# A nanobody against an XRE family regulator

The target is an XRE family transcriptional regulator from Bacillota, possibly just one domain of it.

Target sequence: MKILLKEIRRKKRLTIREVELLTGISRSAVNRIENEMVSPSMDEMEMLAEGLHMGIVDLFDSDVKYANEEND

Starting nanobody: QVQLQESGGGLVQAGGSLKLSCTASGLVSELHSMGWFRQIARKKREFVASIVLEIDYINYLDSVKGRFIISRDDAKNTLYLQMNSLKPEDTAVYYCAAKVKPGLLRREGRVDYWGQGTQVTVSS

In silico complex, binder last:
């Protein structure tokens, strides 16, 4: 799973402090999450989505983001 | 501890304006954000507007955007809501709200302090 927070933050021209103020996630946690040093919890994903006015699905990319439909 | 006191509610005709005030007292330096919610009848309080105090980041409910303007006077610890072009559907009890922890003030369940509310009635 790839977390897209760094690209999103840069596109929105937000500092790490501003992300903290908008999302409630500490600056150190924002830094670790956007540099992929830790995986965010689902609660943190919800906080990011709410604070940045985005859908949770827009915050990450994954090979298994959607289930494959059949033909097995 | 923070106490919030609203004023400025009343009766107004559709198309009219009102300005609400909310004065905060107590440990106001610890507040992250302040804002306004409203309650129509006995339904849940809905978000109206908020400001993140450190950076003046303002959010509005979509249906009031462009009509309502949040502002503040730091010297008086007072938050304002200028309500213009009022419609009958804006009729509600308006509550001042405040939040200590970071994160947007948008959900009733994340509010730390409430005012007592002030009635706004918009007649057609």
């Amino acid at each position: 799973m790839k977390i897209l927070l760094k690209e999103i933050r840069r596109k929105k021209r937000l500092t790490i402090r501003e992300v903290e103020l908008l999302t409630g996630i500490s600056r150190s946690a924002v830094n670790r999450i956007e540099n992929e040093m830790v995986s965010p919890s689902m609660d943190e994903m919800e906080m990011l989505a709410e604070g940045l006015h985005m859908g949770i699905v827009d915050l990450f990319d994954s090979d298994v983001k959607y289930a494959n439909e059949e033909n097995d | 501890q923070v106490q919030l006191q609203e004023s400025g509610g009343g009766l107004v005709q559709a198309g009219g304006s009102l300005k609400l005030s909310c004065t905060a007292s107590g440990l106001v330096s610890e507040l992250h954000s302040m804002g306004w919610f409203r309650q129509i009848a006995r339904k849940k309080r809905e978000f109206v507007a908020s400001i993140v105090l450190e950076i003046d980041y303002i959010n509005y409910l979509d249906s009031v955007k462009g009509r309502f303007i949040i502002s503040r006077d730091d010297a008086k610890n007072t938050l304002y809501l200028q309500m213009n072009s009022l419609k009958p559907e804006d009729t509600a009890v308006y509550y001042c709200a405040a939040k200590v922890k970071p994160g947007l003030l948008r959900r009733e369940g994340r509010v730390d302090y409430w005012g007592q509310g002030t009635q706004v009635t918009v007649s057609s």

All structures and binding effects here are computed predictions, not measurements. Numbering is sequential along each chain, and residues belong to the nanobody unless labelled as the target's.

The starting design gathers around target L21 and L22, neighbouring leucines in a helix. H32 in CDR1 rests on target L21 and hydrogen-bonds to its backbone. In CDR2, E54, I55 and Y57 cover the leucines, and E54 forms a salt bridge with target R17. In CDR3, G103 and L104 make backbone hydrogen bonds with the leucines, while R107 and R110 pair with target E50.

## The loops around the target's leucines

Problem: In the first trial, what does I55L/L104G do to the starting design?

Solution: It gives a predicted gain and becomes the current lead. L55 keeps isoleucine's contacts with target E18 and L21 and adds target L22. G104 gives up packing against target L22 and G51 but retains its backbone bond. V52 now reaches target L22, and N59 and Y60 engage target H53, while E54 leaves target L21 and R110 loses its salt bridge. Neither substitution can be credited alone.

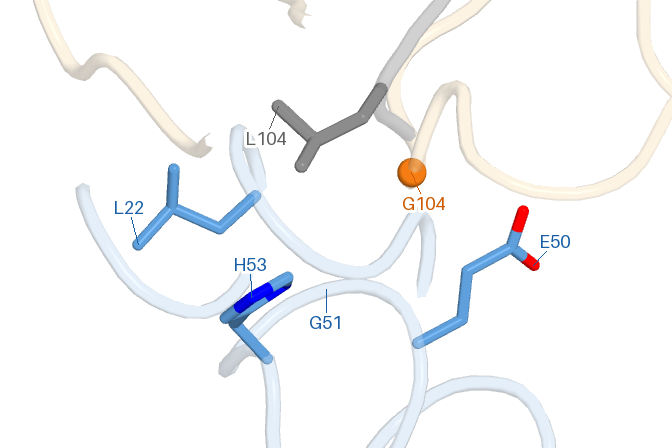
L104G beside target L22, E50, G51 and H53, with the old side chain gray, the new one orange and target residues blue. Dashes in these pictures mark polar contacts in a single prediction; some don't hold up in repeat predictions, and the text doesn't count them.

Problem: How does G104L/G109E, in CDR3, compare?

Solution: Predicted binding is about level, so the current lead stays. L104 again packs against target L22 and G51, but the V52, N59 and Y60 contacts disappear, suggesting an even trade. Neither residue at 109 holds a steady contact.

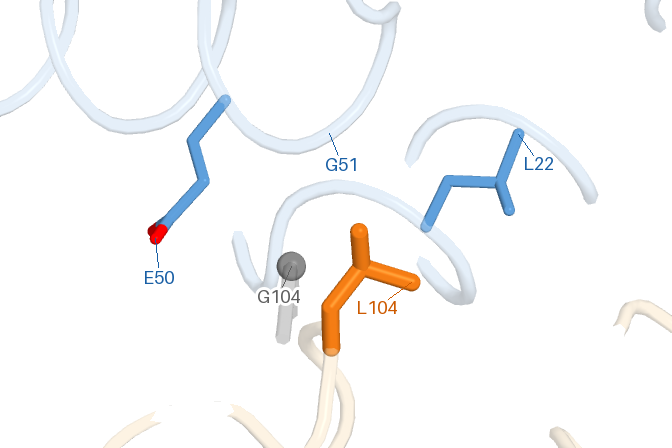
G104L with target L22, E50 and G51.

Problem: What follows from Y57F/P102G?

Solution: A predicted loss. F57 still lies against target L22, but G102 only grazes target L21, where proline sat firmly. H32's packing and G103's backbone bond there vanish too. Proline's rigidity may help position CDR3, though the missing tyrosine hydroxyl could also matter.

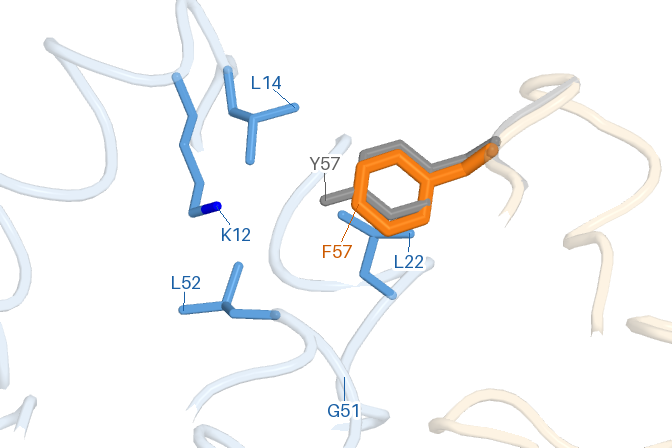
Y57F with target K12, L14, L22, G51 and L52.

Problem: What happens with E54R/L55R in CDR2?

Solution: The predicted loss is large, and no reliable binding arrangement emerges. Plausibly, R54 repels target R17, the glutamate's former partner, while R55 brings charge onto the hydrophobic leucines.

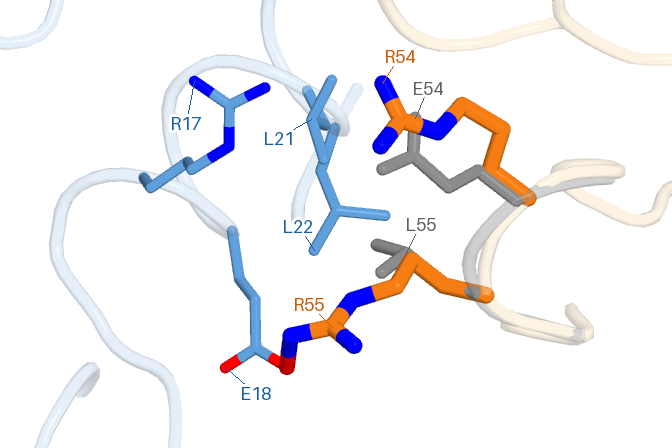
E54R/L55R with target R17, E18, L21 and L22.

Problem: And G104Y alone?

Solution: This trial brings a predicted loss, with the nanobody's placement uncertain. A rigid ring may fit poorly where glycine bonds to the backbone of target L22. Since leucine is tolerated, having a side chain is not itself the obstacle.

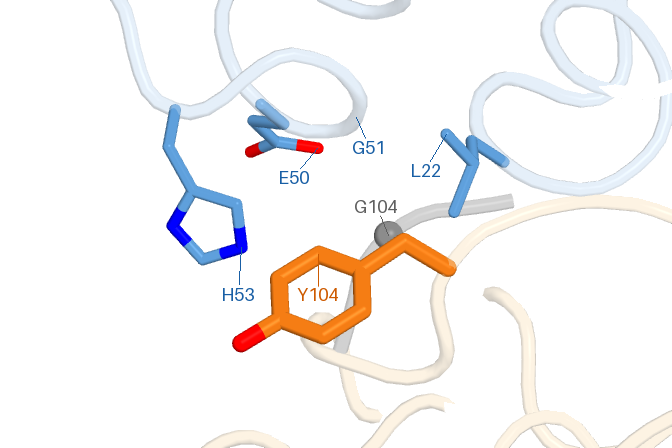
G104Y with target L22, E50, G51 and H53.

## CDR3 beside target E50

Problem: What is the effect of R106S/R110N?

Solution: A predicted gain makes this the current lead. S106 gives up arginine's bond to the backbone of target M54, but keeps its own backbone bond to target E50 and adds a side-chain one. N110 also hydrogen-bonds to that glutamate, which R110 hardly reached. Short polar groups seem well placed for this carboxylate.

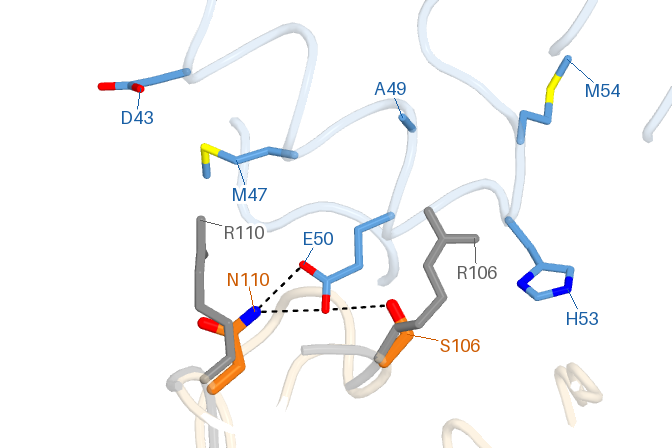
R106S/R110N with target D43, M47, A49, E50, H53 and M54.

Problem: Where does L55I/S106R leave the design?

Solution: Behind, with a predicted loss. I55 no longer reaches target L22, and R106 lacks serine's side-chain bond to target E50. New packing, by R106 on target H53 and R107 on target E46, apparently fails to compensate.

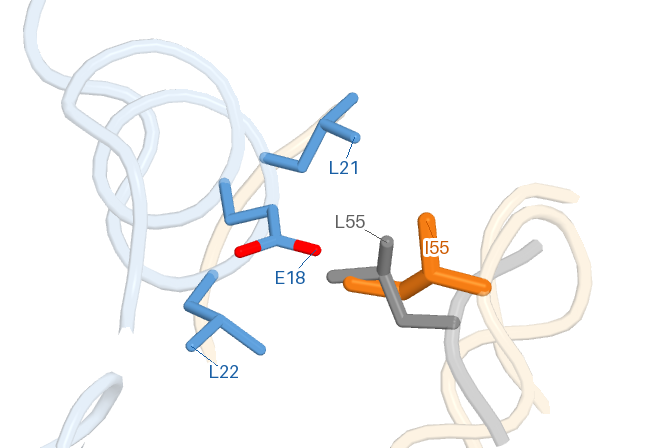
L55I with target E18, L21 and L22.

## The hydrophobic patch and its acidic neighbours

Problem: How does Y57I/G104H fare?

Solution: It suffers a large predicted loss and has no dependable modelled position. Isoleucine may be too short to span target L14 and L22 as tyrosine does in the current lead, and histidine puts a ring at 104, as G104Y did.

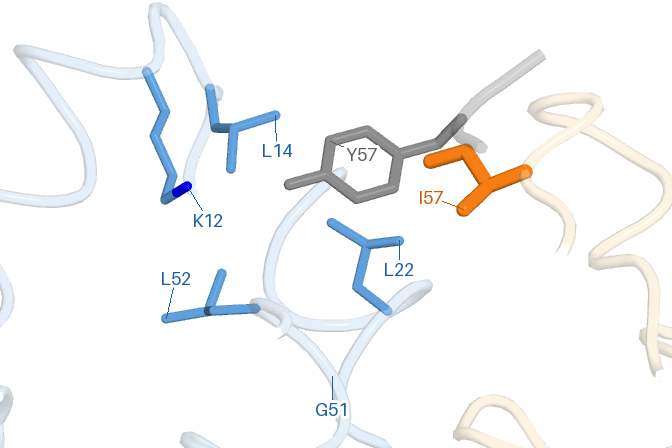
Y57I with target K12, L14, L22, G51 and L52.

Problem: What about L55F/G104S?

Solution: The result is a predicted loss. F55 touches the same residues as leucine, and S104 keeps the backbone bond while reaching target E50. However, S106 loses its packing and backbone bond there, and V52 leaves target L22. Either larger side chain may displace its neighbours.

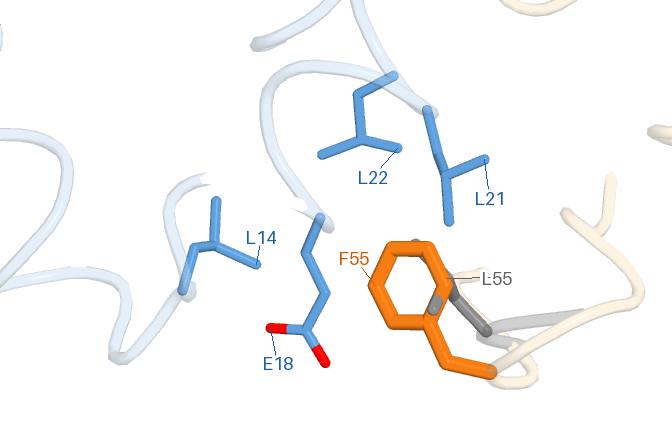
L55F with target L14, E18, L21 and L22.

Problem: What comes of V52Y/R107G, one substitution each in CDR2 and CDR3?

Solution: A large predicted loss, without a trustworthy complex. Glycine cannot supply R107's salt bridges to target E46 and E50, and tyrosine may overfill valine's place against target L22.

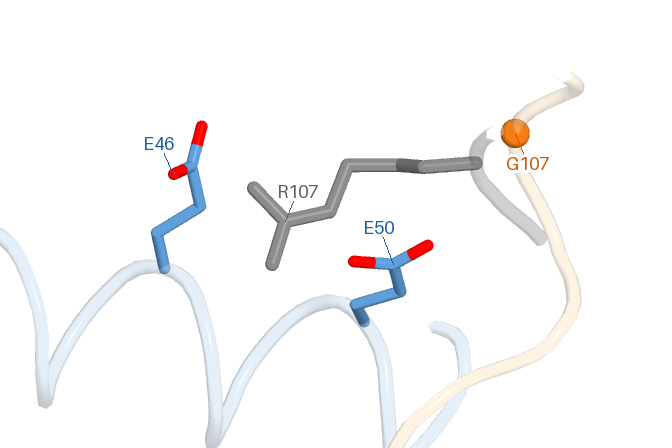
R107G with target E46 and E50.

Problem: How does the design respond to Y57R/L105G?

Solution: Again the predicted loss is large and the placement unresolved. Arginine is probably a poor replacement for an aromatic ring on target L14 and L22, while glycine at 105 may loosen CDR3.

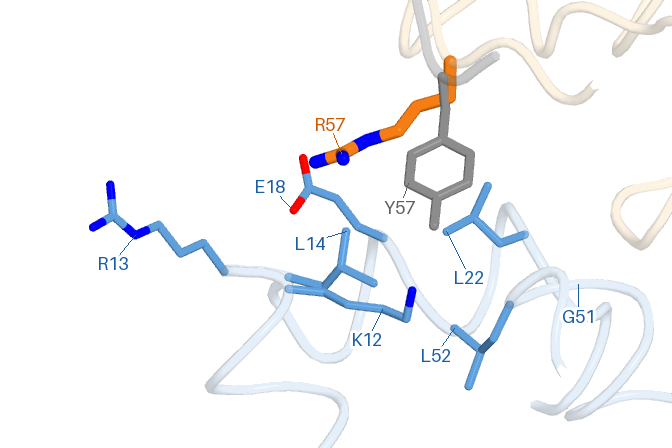
Y57R with target K12, R13, L14, E18, L22, G51 and L52.

Problem: What does P102V/S106H do within CDR3?

Solution: It produces a predicted loss. V102 rests on target T23 and G24 instead of target L21, and H106 abandons target E50, hydrogen bonds included, for target H53. These peripheral contacts appear to be worth less.

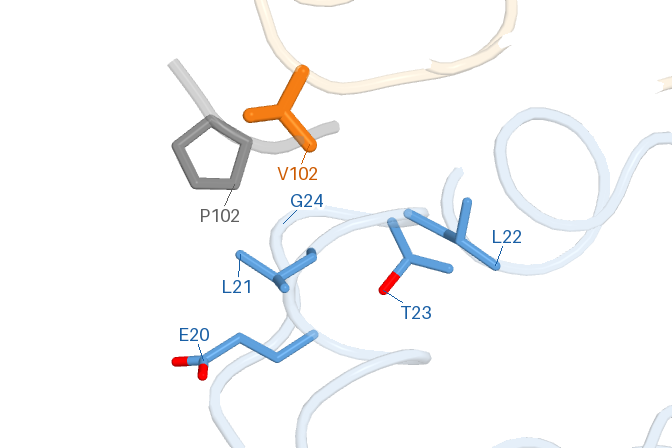
P102V with target E20, L21, L22, T23 and G24.

Problem: Does L105T alone make a difference?

Solution: Yes, a large predicted loss, with no convincing docked structure. L105 only brushes target E50, so its target contacts do not explain this. It may support the shape of CDR3, which would also fit the trial containing L105G.

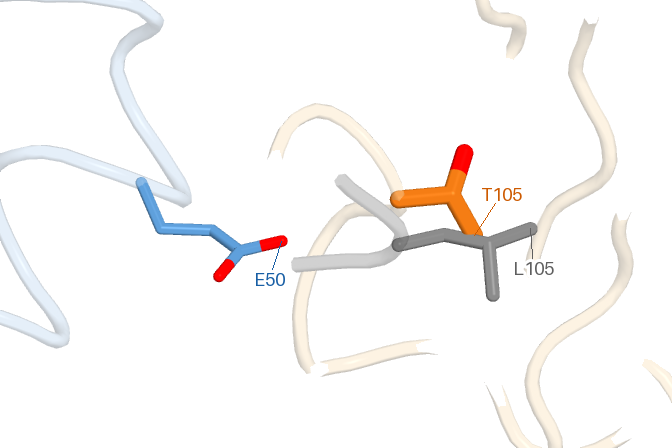
L105T with target E50.

Problem: How does P102E/G104M turn out?

Solution: The predicted loss is large, and the complex cannot be modelled with confidence. Glutamate replaces a rigid, nonpolar contact on target L21 with a charge near target E20. Methionine's share of the effect is unclear.

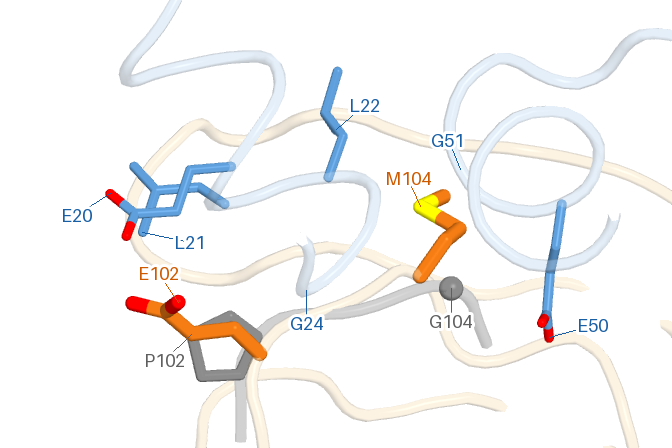
P102E/G104M with target E20, L21, L22, G24, E50 and G51.

Problem: What results from V52A/R107F?

Solution: A large predicted loss. Alanine scarcely reaches target L22. F107 retains the packing and backbone bond at target E50 but cannot form salt bridges with either glutamate. E54's salt bridge and S106's side-chain bond also go, so the loss may stem from weakened polar contacts on both sides.

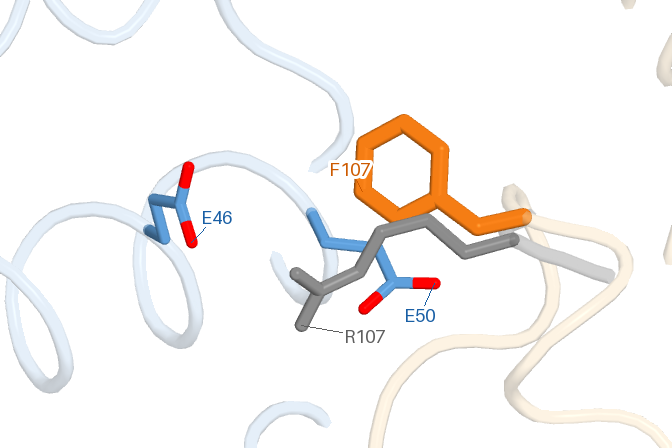
R107F with target E46 and E50.

## The CDR2 face

Problem: What does Y57W do on its own?

Solution: It yields a predicted gain and becomes the current lead. Tryptophan touches target L14 and L22, just as tyrosine does. Its broader ring probably covers them more fully, consistent with the predicted losses in trials carrying phenylalanine, isoleucine or arginine here.

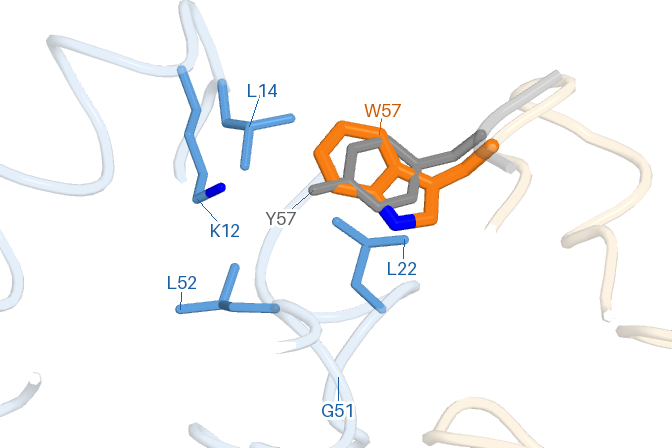
Y57W with target K12, L14, L22, G51 and L52.

Problem: How does L55R/G103T compare?

Solution: It shows a large predicted loss and no credible binding position. Arginine again replaces leucine on a largely nonpolar surface, and branched threonine may distort the turn where G103 bonds to the backbone of target L21.

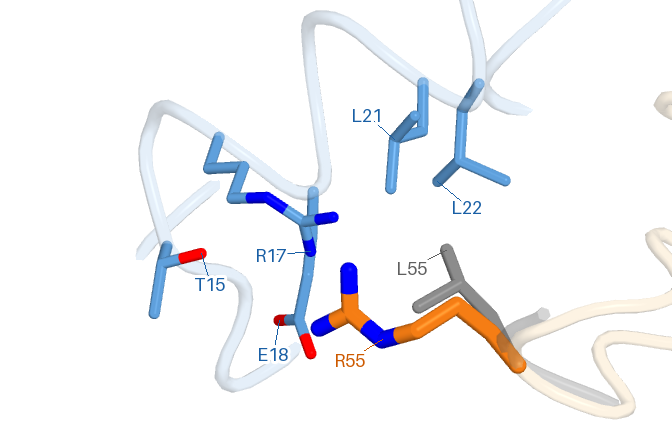
L55R, with the variant laid onto the earlier design's pose, beside target T15, R17, E18, L21 and L22.

Problem: What is the outcome of L55M/N59Y?

Solution: A large predicted loss. Of leucine's partners, M55 keeps only target L21. Y59 touches target H53 as asparagine did, but Y60's backbone bond there, E54's salt bridge and V52's packing all disappear. Although W57 picks up target E18, CDR2 seems to sit less well overall.

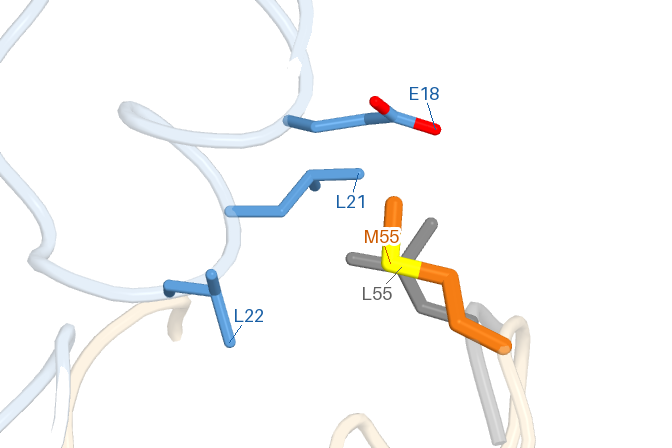
L55M with target E18, L21 and L22.

## The whole interface

The best design carries I55L/Y57W/L104G/R106S/R110N. It shows a large predicted gain over the start, with moderate confidence in the modelled interface.

Final nanobody: QVQLQESGGGLVQAGGSLKLSCTASGLVSELHSMGWFRQIARKKREFVASIVLELDWINYLDSVKGRFIISRDDAKNTLYLQMNSLKPEDTAVYYCAAKVKPGGLSREGNVDYWGQGTQVTVSS

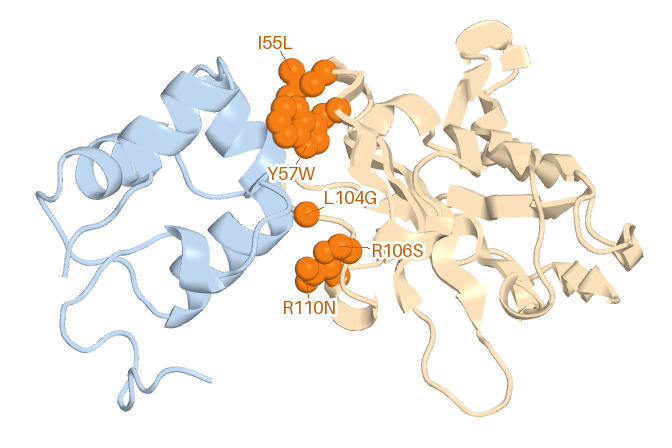
The whole final complex, with the target pale blue, the nanobody pale orange and side chains that differ from the start as orange spheres.

The predictions favor close hydrophobic cover over target L14, L21 and L22: valine at 52, leucine at 55, a broad aromatic at 57 and proline at 102. H32 and the backbones of G103 and G104 supply hydrogen bonds to the leucine pair, and L105 is worth keeping despite its slight contact.

Around that patch, they favor an acid at 54 for target R17, arginine at 107 for target E46 and E50, and short polar side chains at 106 and 110 for target E50. N59 and framework Y60 hold the edge at target H53.

They disfavor charges on the leucine patch, rings at 104, threonine or glycine at 105, and removing the salt bridges of E54 or R107. Most of these preferences come from paired substitutions; only those for tryptophan at 57, against tyrosine at 104 and against threonine at 105 are tested singly.